# Reading a nanobody interface through its substitutions

The target is an ArsR family transcriptional regulator from Sphingomonadales.

Target sequence: MIPPLALPIVRRAILDLLEEIGGEHNHDTLTLQLRSLGHRVAARDVAEQLLWLGGAGLVHAEALGPYTVARVLADGRDVATGQLTVEGVSRHRTGD

Starting nanobody, numbered sequentially along the chain: EVQLVESGGGLVQAGGSLRLSCVASGITLRNNLLAWYRQPPGNERDWVATIQGSRTLYADSVKGRFTVSRDNAKNTLYLQMNSLEPEDTATYYCWDNYNRIWGQGTLVTVSS

Structure prediction before any mutation:
Amino acid sequence: MIPPLALPIVRRAILDLLEEIGGEHNHDTLTLQLRSLGHRVAARDVAEQLLWLGGAGLVHAEALGPYTVARVLADGRDVATGQLTVEGVSRHRTGD
Amino acid sequence: EVQLVESGGGLVQAGGSLRLSCVASGITLRNNLLAWYRQPPGNERDWVATIQGSRTLYADSVKGRFTVSRDNAKNTLYLQMNSLEPEDTATYYCWDNYNRIWGQGTLVTVSS
């Protein structure tokens, strides 16, 4: 389980990756990418955060078999690039 | 100064094979999470394959046909593509997740 204080940071990292890479991604590949960047996350936690981001209108997220998949939406890209601030997601750190 | 350079793309007939290379300079690839993506003409970039350590992952559309590998001595990431289909036509990019950099891309065109 991701500690509550770390949730906004993990959500930011997810949006940053989705914006930089583009396209649709599953939670398994995102988990590996997040871990390689130093985040301590389980795959089920990442799937859960993709659904949270979906509810916030920042990504389109859906369950496809054993996977949760997501694609960033326009608002999610705006949050990633620092053009929009959303409660529950850390602000854009560099350049802010 | 970090650079990724893809090569090995070209025109190939359906059913053919190609091996793509992604050579890193300015860094060593070591245990970095590395990935191949592709961008079909007029479309978004799609994930193809990921390698980290001994772990490999593949998109369903390429599973069984493509193999990702790494040669740390040559500082090179590879993608072996077999049984190519016209739908595999795209510009292929390598991605280093740690350094957050893309290569310039190499075009693969698969004709029927």

All structures and binding effects described here were computed, not measured.

## 1. Gln52→Arg + Leu57→Glu

Both substitutions fell in the binder's CDR2. Gln52 only grazed the target's Leu32 and Ser36, while Leu57 rested against that same leucine. With this pair, the binder was predicted to hold the target far less firmly, and no reliable docking arrangement emerged. A charged glutamate is a poor partner for a leucine, though the new arginine may have contributed too.

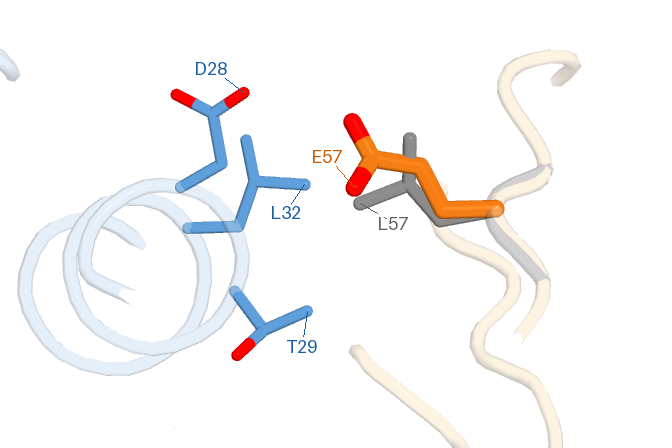
Leu57→Glu overlaid on the starting pose near target Asp28, Thr29 and Leu32, with the old side chain gray, the new one orange and target residues blue. Here and below, any dashes link polar atoms that lie close in one sampled model; the description keeps to bonds found in a majority of the models.

## 2. Arg100→Tyr

In CDR3, Arg100 formed a salt bridge with the target's Glu20 and leaned on its Leu37. Put simply, tyrosine made the binder stick much less tightly in the prediction. The complex was too uncertain to reveal new contacts, but a neutral ring cannot replace a charge pair, which probably explained the loss.

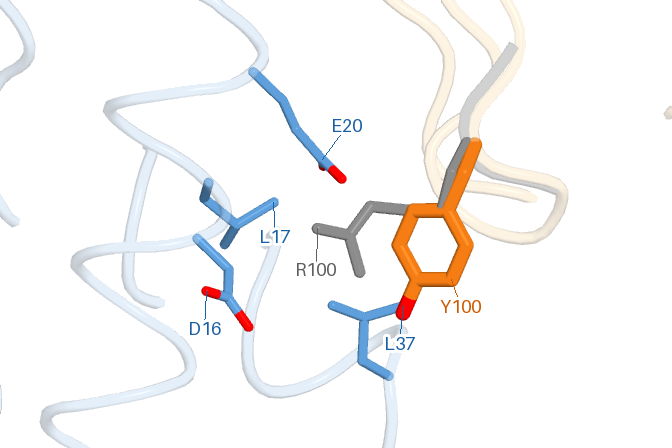
Arg100→Tyr overlaid on the starting pose, with target Asp16, Leu17, Glu20 and Leu37.

## 3. Arg55→Ser + Asn97→Ser

The binder's Arg55, in CDR2, touched target Leu32 and sat near the like charge of target Arg35. Asn97, in CDR3, nestled against target Gln33 and hydrogen-bonded to its side chain, its backbone and target Ser36.

My read of the prediction was a large loss in affinity, with no dependable pose. Serine may have been too short to maintain Asn97's bonds, although the two substitutions could not be judged separately.

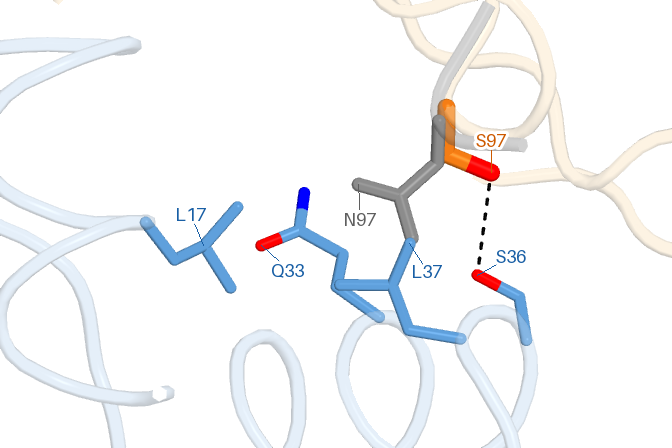
Asn97→Ser beside target Leu17, Gln33, Ser36 and Leu37.

## 4. Leu33→Asn + Arg100→Trp

Leu33, in the binder's CDR1, lay across the target helix carrying Leu32, Gln33 and Ser36. Arg100 supplied the salt bridge to target Glu20. The computed consequence for complex formation was a large loss, and the binder's placement became uncertain. The variant gave up both a hydrophobic contact and a charge pair, and either could have been costly.

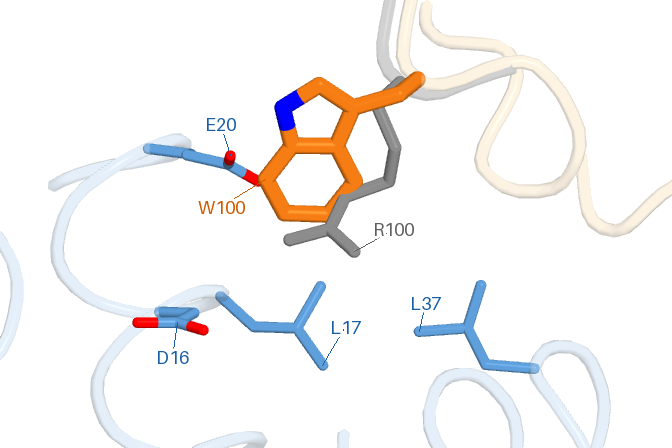
Arg100→Trp superimposed on the starting pose near target Asp16, Leu17, Glu20 and Leu37.

## 5. Arg55→Ala + Arg100→Ser

This variant shortened two binder arginines, one lying against target Leu32 and the other paired with target Glu20. The predicted verdict was sharply reduced binding, without a trustworthy complex. Any relief from removing the positive charge near target Arg35 was apparently too small to offset the lost contacts, of which the salt bridge was the likelier culprit.

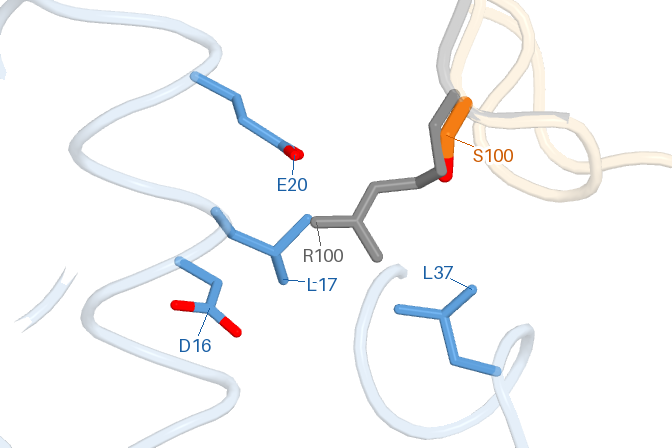
Arg100→Ser placed on the starting pose, with target Asp16, Leu17, Glu20 and Leu37.

## 6. Asn97→Gln

Here the binder's Asn97, hydrogen-bonded to target Gln33 and Ser36, was lengthened by one methylene group. With glutamine, the modelled binder held the target far less firmly and found no convincing position. Since the amide chemistry was preserved, the problem was probably geometric: a longer side chain may not have fitted so close to the target's helix.

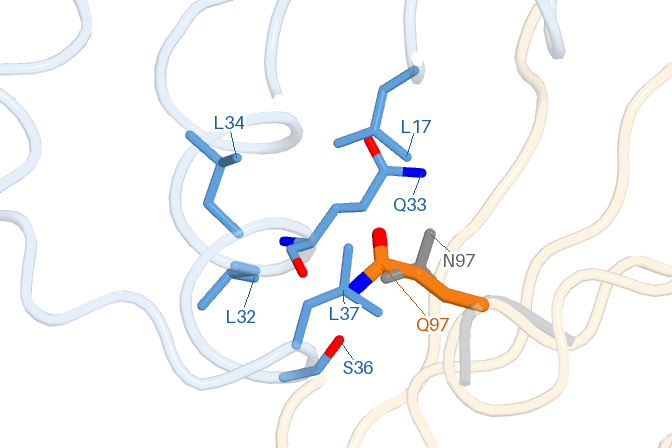
Asn97→Gln overlaid on the starting pose among target Leu17, Leu32, Gln33, Leu34, Ser36 and Leu37.

## 7. Leu33→Gly + Tyr98→Trp

The binder's Leu33 covered target Leu32, Gln33 and Ser36, whereas Tyr98, in CDR3, merely brushed target Ser36 and Leu37. In short, the pair was expected to make the binder stick far less tightly. No clear pose remained. Glycine could have left a hollow against the helix, and tryptophan could have crowded the edge of the site.

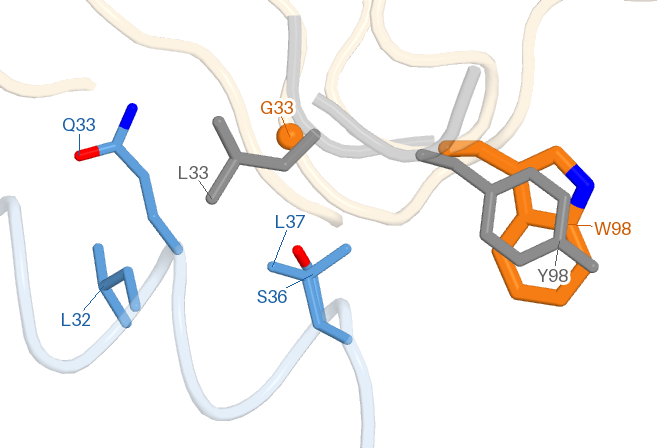
Leu33→Gly + Tyr98→Trp superimposed on the starting pose near target Leu32, Gln33, Ser36 and Leu37.

## 8. Leu33→Ile

This substitution exchanged the binder leucine facing target Leu32, Gln33 and Ser36 for its isomer. I read the computed result as a steep drop in affinity, with the docking left unresolved. Isoleucine is similarly hydrophobic but branches closer to the backbone, so shape seemed to matter here as well as greasiness.

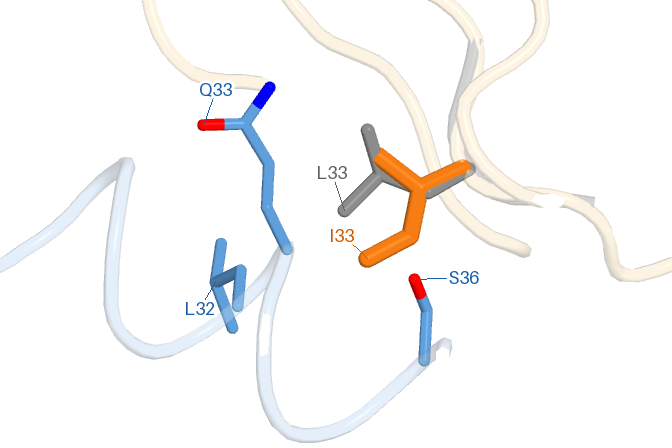
Leu33→Ile laid over the starting pose beside target Leu32, Gln33 and Ser36.

## 9. Leu33→Phe

An aromatic ring now replaced the binder's Leu33 opposite target Leu32, Gln33 and Ser36. The predicted effect on complex formation was a loss, though milder than with isoleucine. The pose was again unreliable. A flat ring may have suited the helix surface better than isoleucine's branch, but no contacts could confirm that. The starting design remained the current lead.

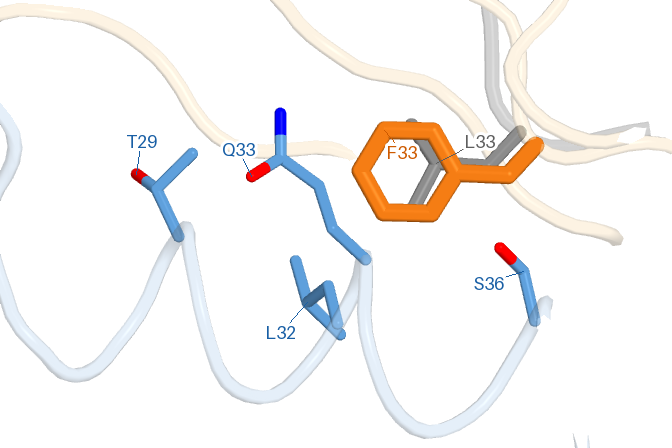
Leu33→Phe with target Thr29, Leu32, Gln33 and Ser36.

## 10. Arg55→Gln + Tyr98→Phe

The binder's Arg55 rested on target Leu32, close to target Arg35, and Tyr98 skimmed target Ser36 and Leu37. The computed verdict was improved binding, and this variant became the current lead.

Gln55 kept the Leu32 contact without placing a positive charge near Arg35. Phe98 only brushed Leu37, while the binder's Arg100 settled against target Glu20 in addition to forming its salt bridge. Relief of charge repulsion was a plausible reason, but neither substitution was tested alone.

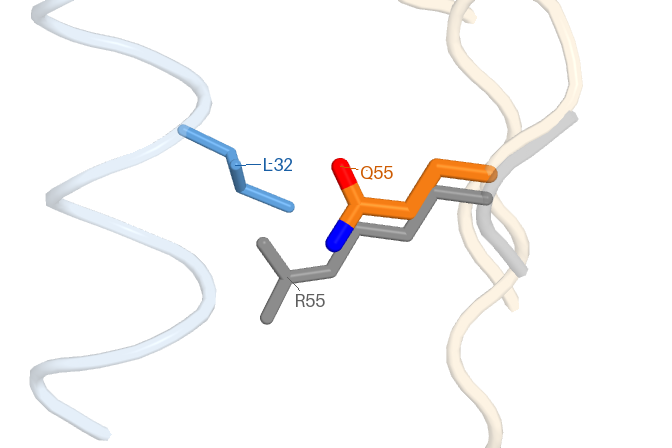
Arg55→Gln next to target Leu32.

## 11. Arg100→Leu

In the current lead, the binder's Arg100 both lay against target Glu20 and paired with its charge. With leucine, the binder was predicted to hold the target much less firmly, and its position could not be established. Leucine can mimic some of arginine's hydrocarbon stem but offers nothing to a carboxylate, again pointing to a need for the charged tip.

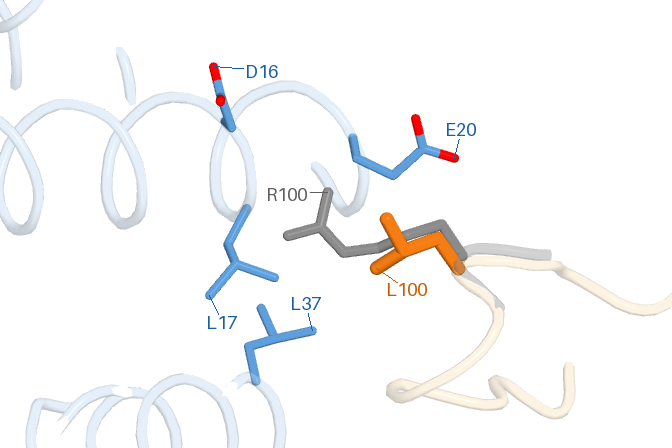
Arg100→Leu near target Asp16, Leu17, Glu20 and Leu37.

## 12. Leu57→Phe + Asn97→Thr

The binder's Leu57 made a hydrophobic contact with target Leu32, and Asn97 hydrogen-bonded to target Gln33 and Ser36. Simply put, the modelled variant stuck far less tightly, with no credible binding arrangement. Phenylalanine may have been too bulky at position 57, or threonine may have disturbed the polar contacts in this setting. The pair could not distinguish those explanations.

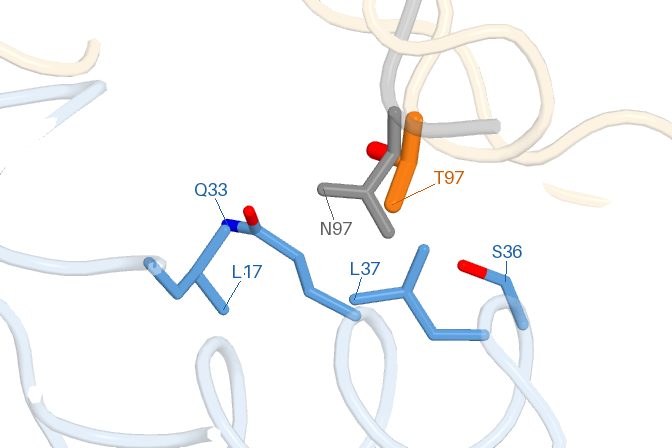
Asn97→Thr alongside target Leu17, Gln33, Ser36 and Leu37.

## 13. Gln55→Asp + Asn97→Gly

Gln55 of the binder touched target Leu32, while Asn97 engaged target Gln33 and Ser36. My reading was a large predicted fall in affinity, and the complex was poorly defined. Glycine left no side chain at position 97 to bond with the helix. Aspartate might in principle have attracted target Arg35, but no such benefit was evident in this combination.

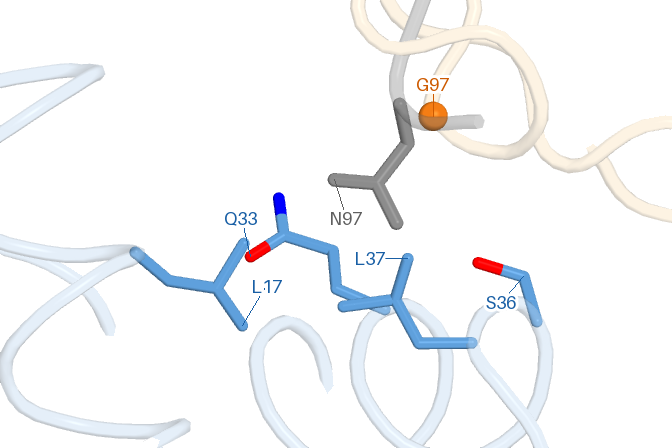
Asn97→Gly facing target Leu17, Gln33, Ser36 and Leu37.

## 14. Phe98→Asn

The binder's Phe98 made only glancing contact with target Leu37. For complex formation, the computed consequence of asparagine was a large gain, and the variant became the current lead.

Asn98 hydrogen-bonded to the backbone of target Ser36. Elsewhere, the binder's framework Glu44 gained a hydrogen bond to the backbone of target Gly23, and Arg100 lost its close packing with target Glu20. The likely reason for the gain was that an underused hydrophobic ring had given way to a small amide able to make a specific bond.

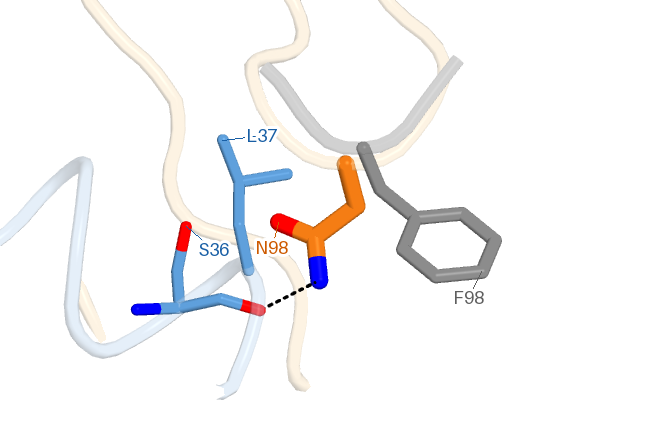
Phe98→Asn beside target Ser36 and Leu37.

## 15. Leu33→Tyr + Asn97→Thr

The binder's Leu33 still lay over target Leu32, Gln33 and Ser36, and Asn97 still bonded to the latter two. The predicted verdict was improved binding, making this the current lead, with Gln55 and Asn98 carried along.

Tyr33 pressed against target Leu32 and Gln33. Thr97 kept a hydrogen bond to Gln33 and nestled against both it and target Leu37, but gave up the bonds to Ser36 and the Gln33 backbone. The binder's Arg100 regained its packing with target Glu20, while Glu44 lost contact with target Gly23 and Gln55 with target Leu32.

Threonine's hydroxyl and methyl plausibly suited this mixed polar and greasy patch, perhaps helped by Asn98 already holding Ser36. Yet Thr97 had fared badly alongside Phe57, and a phenylalanine at position 33 had lowered predicted binding. Context may therefore have mattered, and the credit belonged to the pair.

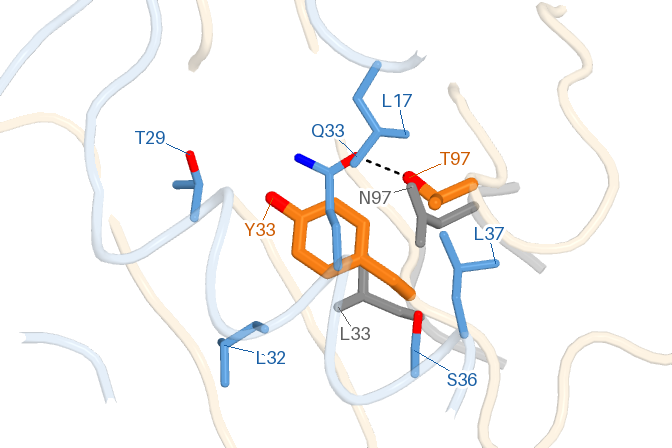
Leu33→Tyr + Asn97→Thr among target Leu17, Thr29, Leu32, Gln33, Ser36 and Leu37.

## 16. Leu57→Pro + Thr97→Ile

By now the binder's Leu57 touched target Asp28, Thr29 and Leu32. Thr97 hydrogen-bonded to target Gln33 and sat against target Leu37. With these substitutions, the binder was expected to hold the target far less firmly, and no reliable pose was found. Isoleucine removed the hydrogen-bonding hydroxyl, while proline may have distorted the CDR2 backbone. Either could have accounted for the result.

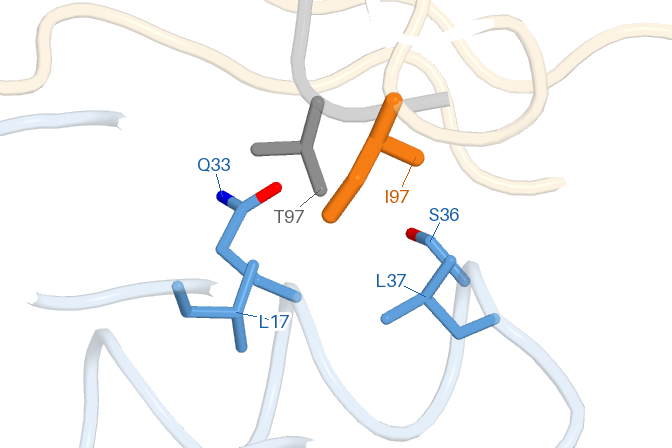
Thr97→Ile near target Leu17, Gln33, Ser36 and Leu37.

## 17. Arg100→Ser

The binder's Arg100 remained tucked against target Glu20 and salt-bridged to it. Put plainly, serine made the binder stick much less tightly in the prediction, leaving its placement in doubt. A small polar residue thus substituted no better than tyrosine or leucine had, suggesting that the position depended on arginine's charge and reach.

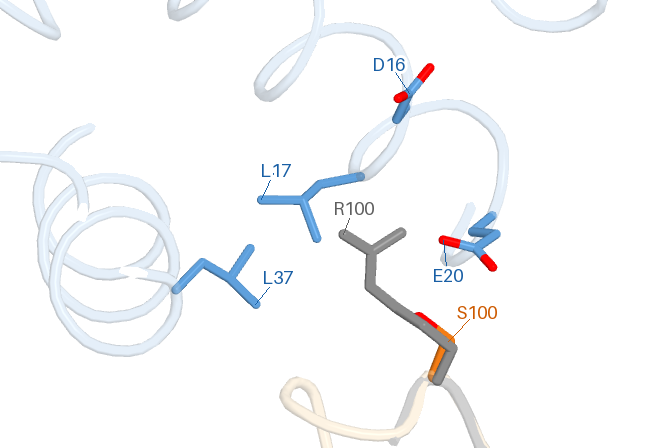
Arg100→Ser overlaid on the current lead's pose, with target Asp16, Leu17, Glu20 and Leu37.

## 18. Tyr33→Leu + Leu57→Gly

The binder's Tyr33 lay against target Leu32 and Gln33, and Leu57 against target Asp28, Thr29 and Leu32. My read was a large computed loss in affinity, without a well-defined complex. Leucine had served at position 33 in earlier leads, so stripping the side chain from position 57 was the likelier cause, though the reversion may also have cost something.

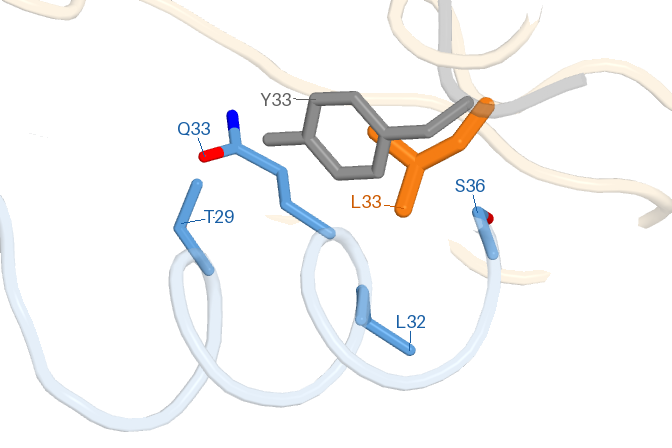
Tyr33→Leu opposite target Thr29, Leu32, Gln33 and Ser36.

## The resulting design and what the target favors

Variant 15 was the best design overall. It differed from the start by Leu33→Tyr + Arg55→Gln + Asn97→Thr + Tyr98→Asn, had a confidently modelled interface, and was predicted to bind far better.

Final sequence: EVQLVESGGGLVQAGGSLRLSCVASGITLRNNYLAWYRQPPGNERDWVATIQGSQTLYADSVKGRFTVSRDNAKNTLYLQMNSLEPEDTATYYCWDTNNRIWGQGTLVTVSS

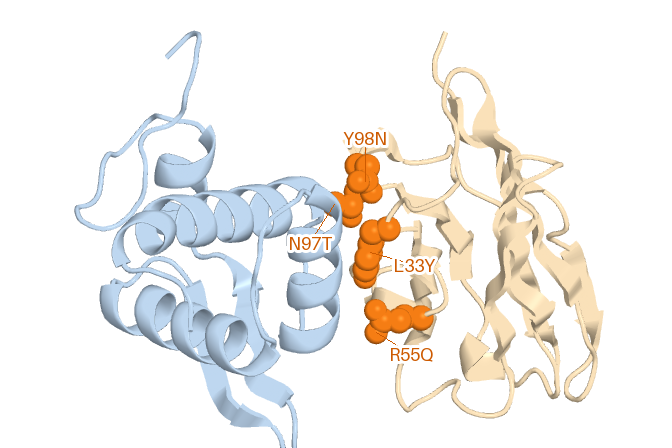
The final complex, with the target pale blue, the binder pale orange and the side chains that differ from the start as orange spheres.

The predictions favored a binder that paired target Glu20 with Arg100, since every neutral replacement tried there did badly. Along the target helix from Asp28 to Leu37, they favored Tyr33 together with Thr97: a ring over target Leu32 and Gln33, and a compact polar side chain bonding to Gln33. At binder position 98, they preferred an asparagine reaching the target's Ser36 backbone to a loosely engaged ring, the clearest gain from a single substitution.

Leu57 appeared worth keeping against target Leu32, although it was only ever changed in pairs. Neutral Gln55 avoided a like charge near target Arg35. The binder's Tyr37, Trp95 and Trp102 gathered around target Ile21, Trp47 met target Thr29, and Glu44 formed a salt bridge with target Arg71, but none of these was varied.

The predictions argued against removing the charge at binder position 100, lengthening position 97 to glutamine, or putting isoleucine at position 33. With less certainty, they also disfavored shrinking positions 33, 57 or 97 to glycine, which left no side chain to meet the target's helix.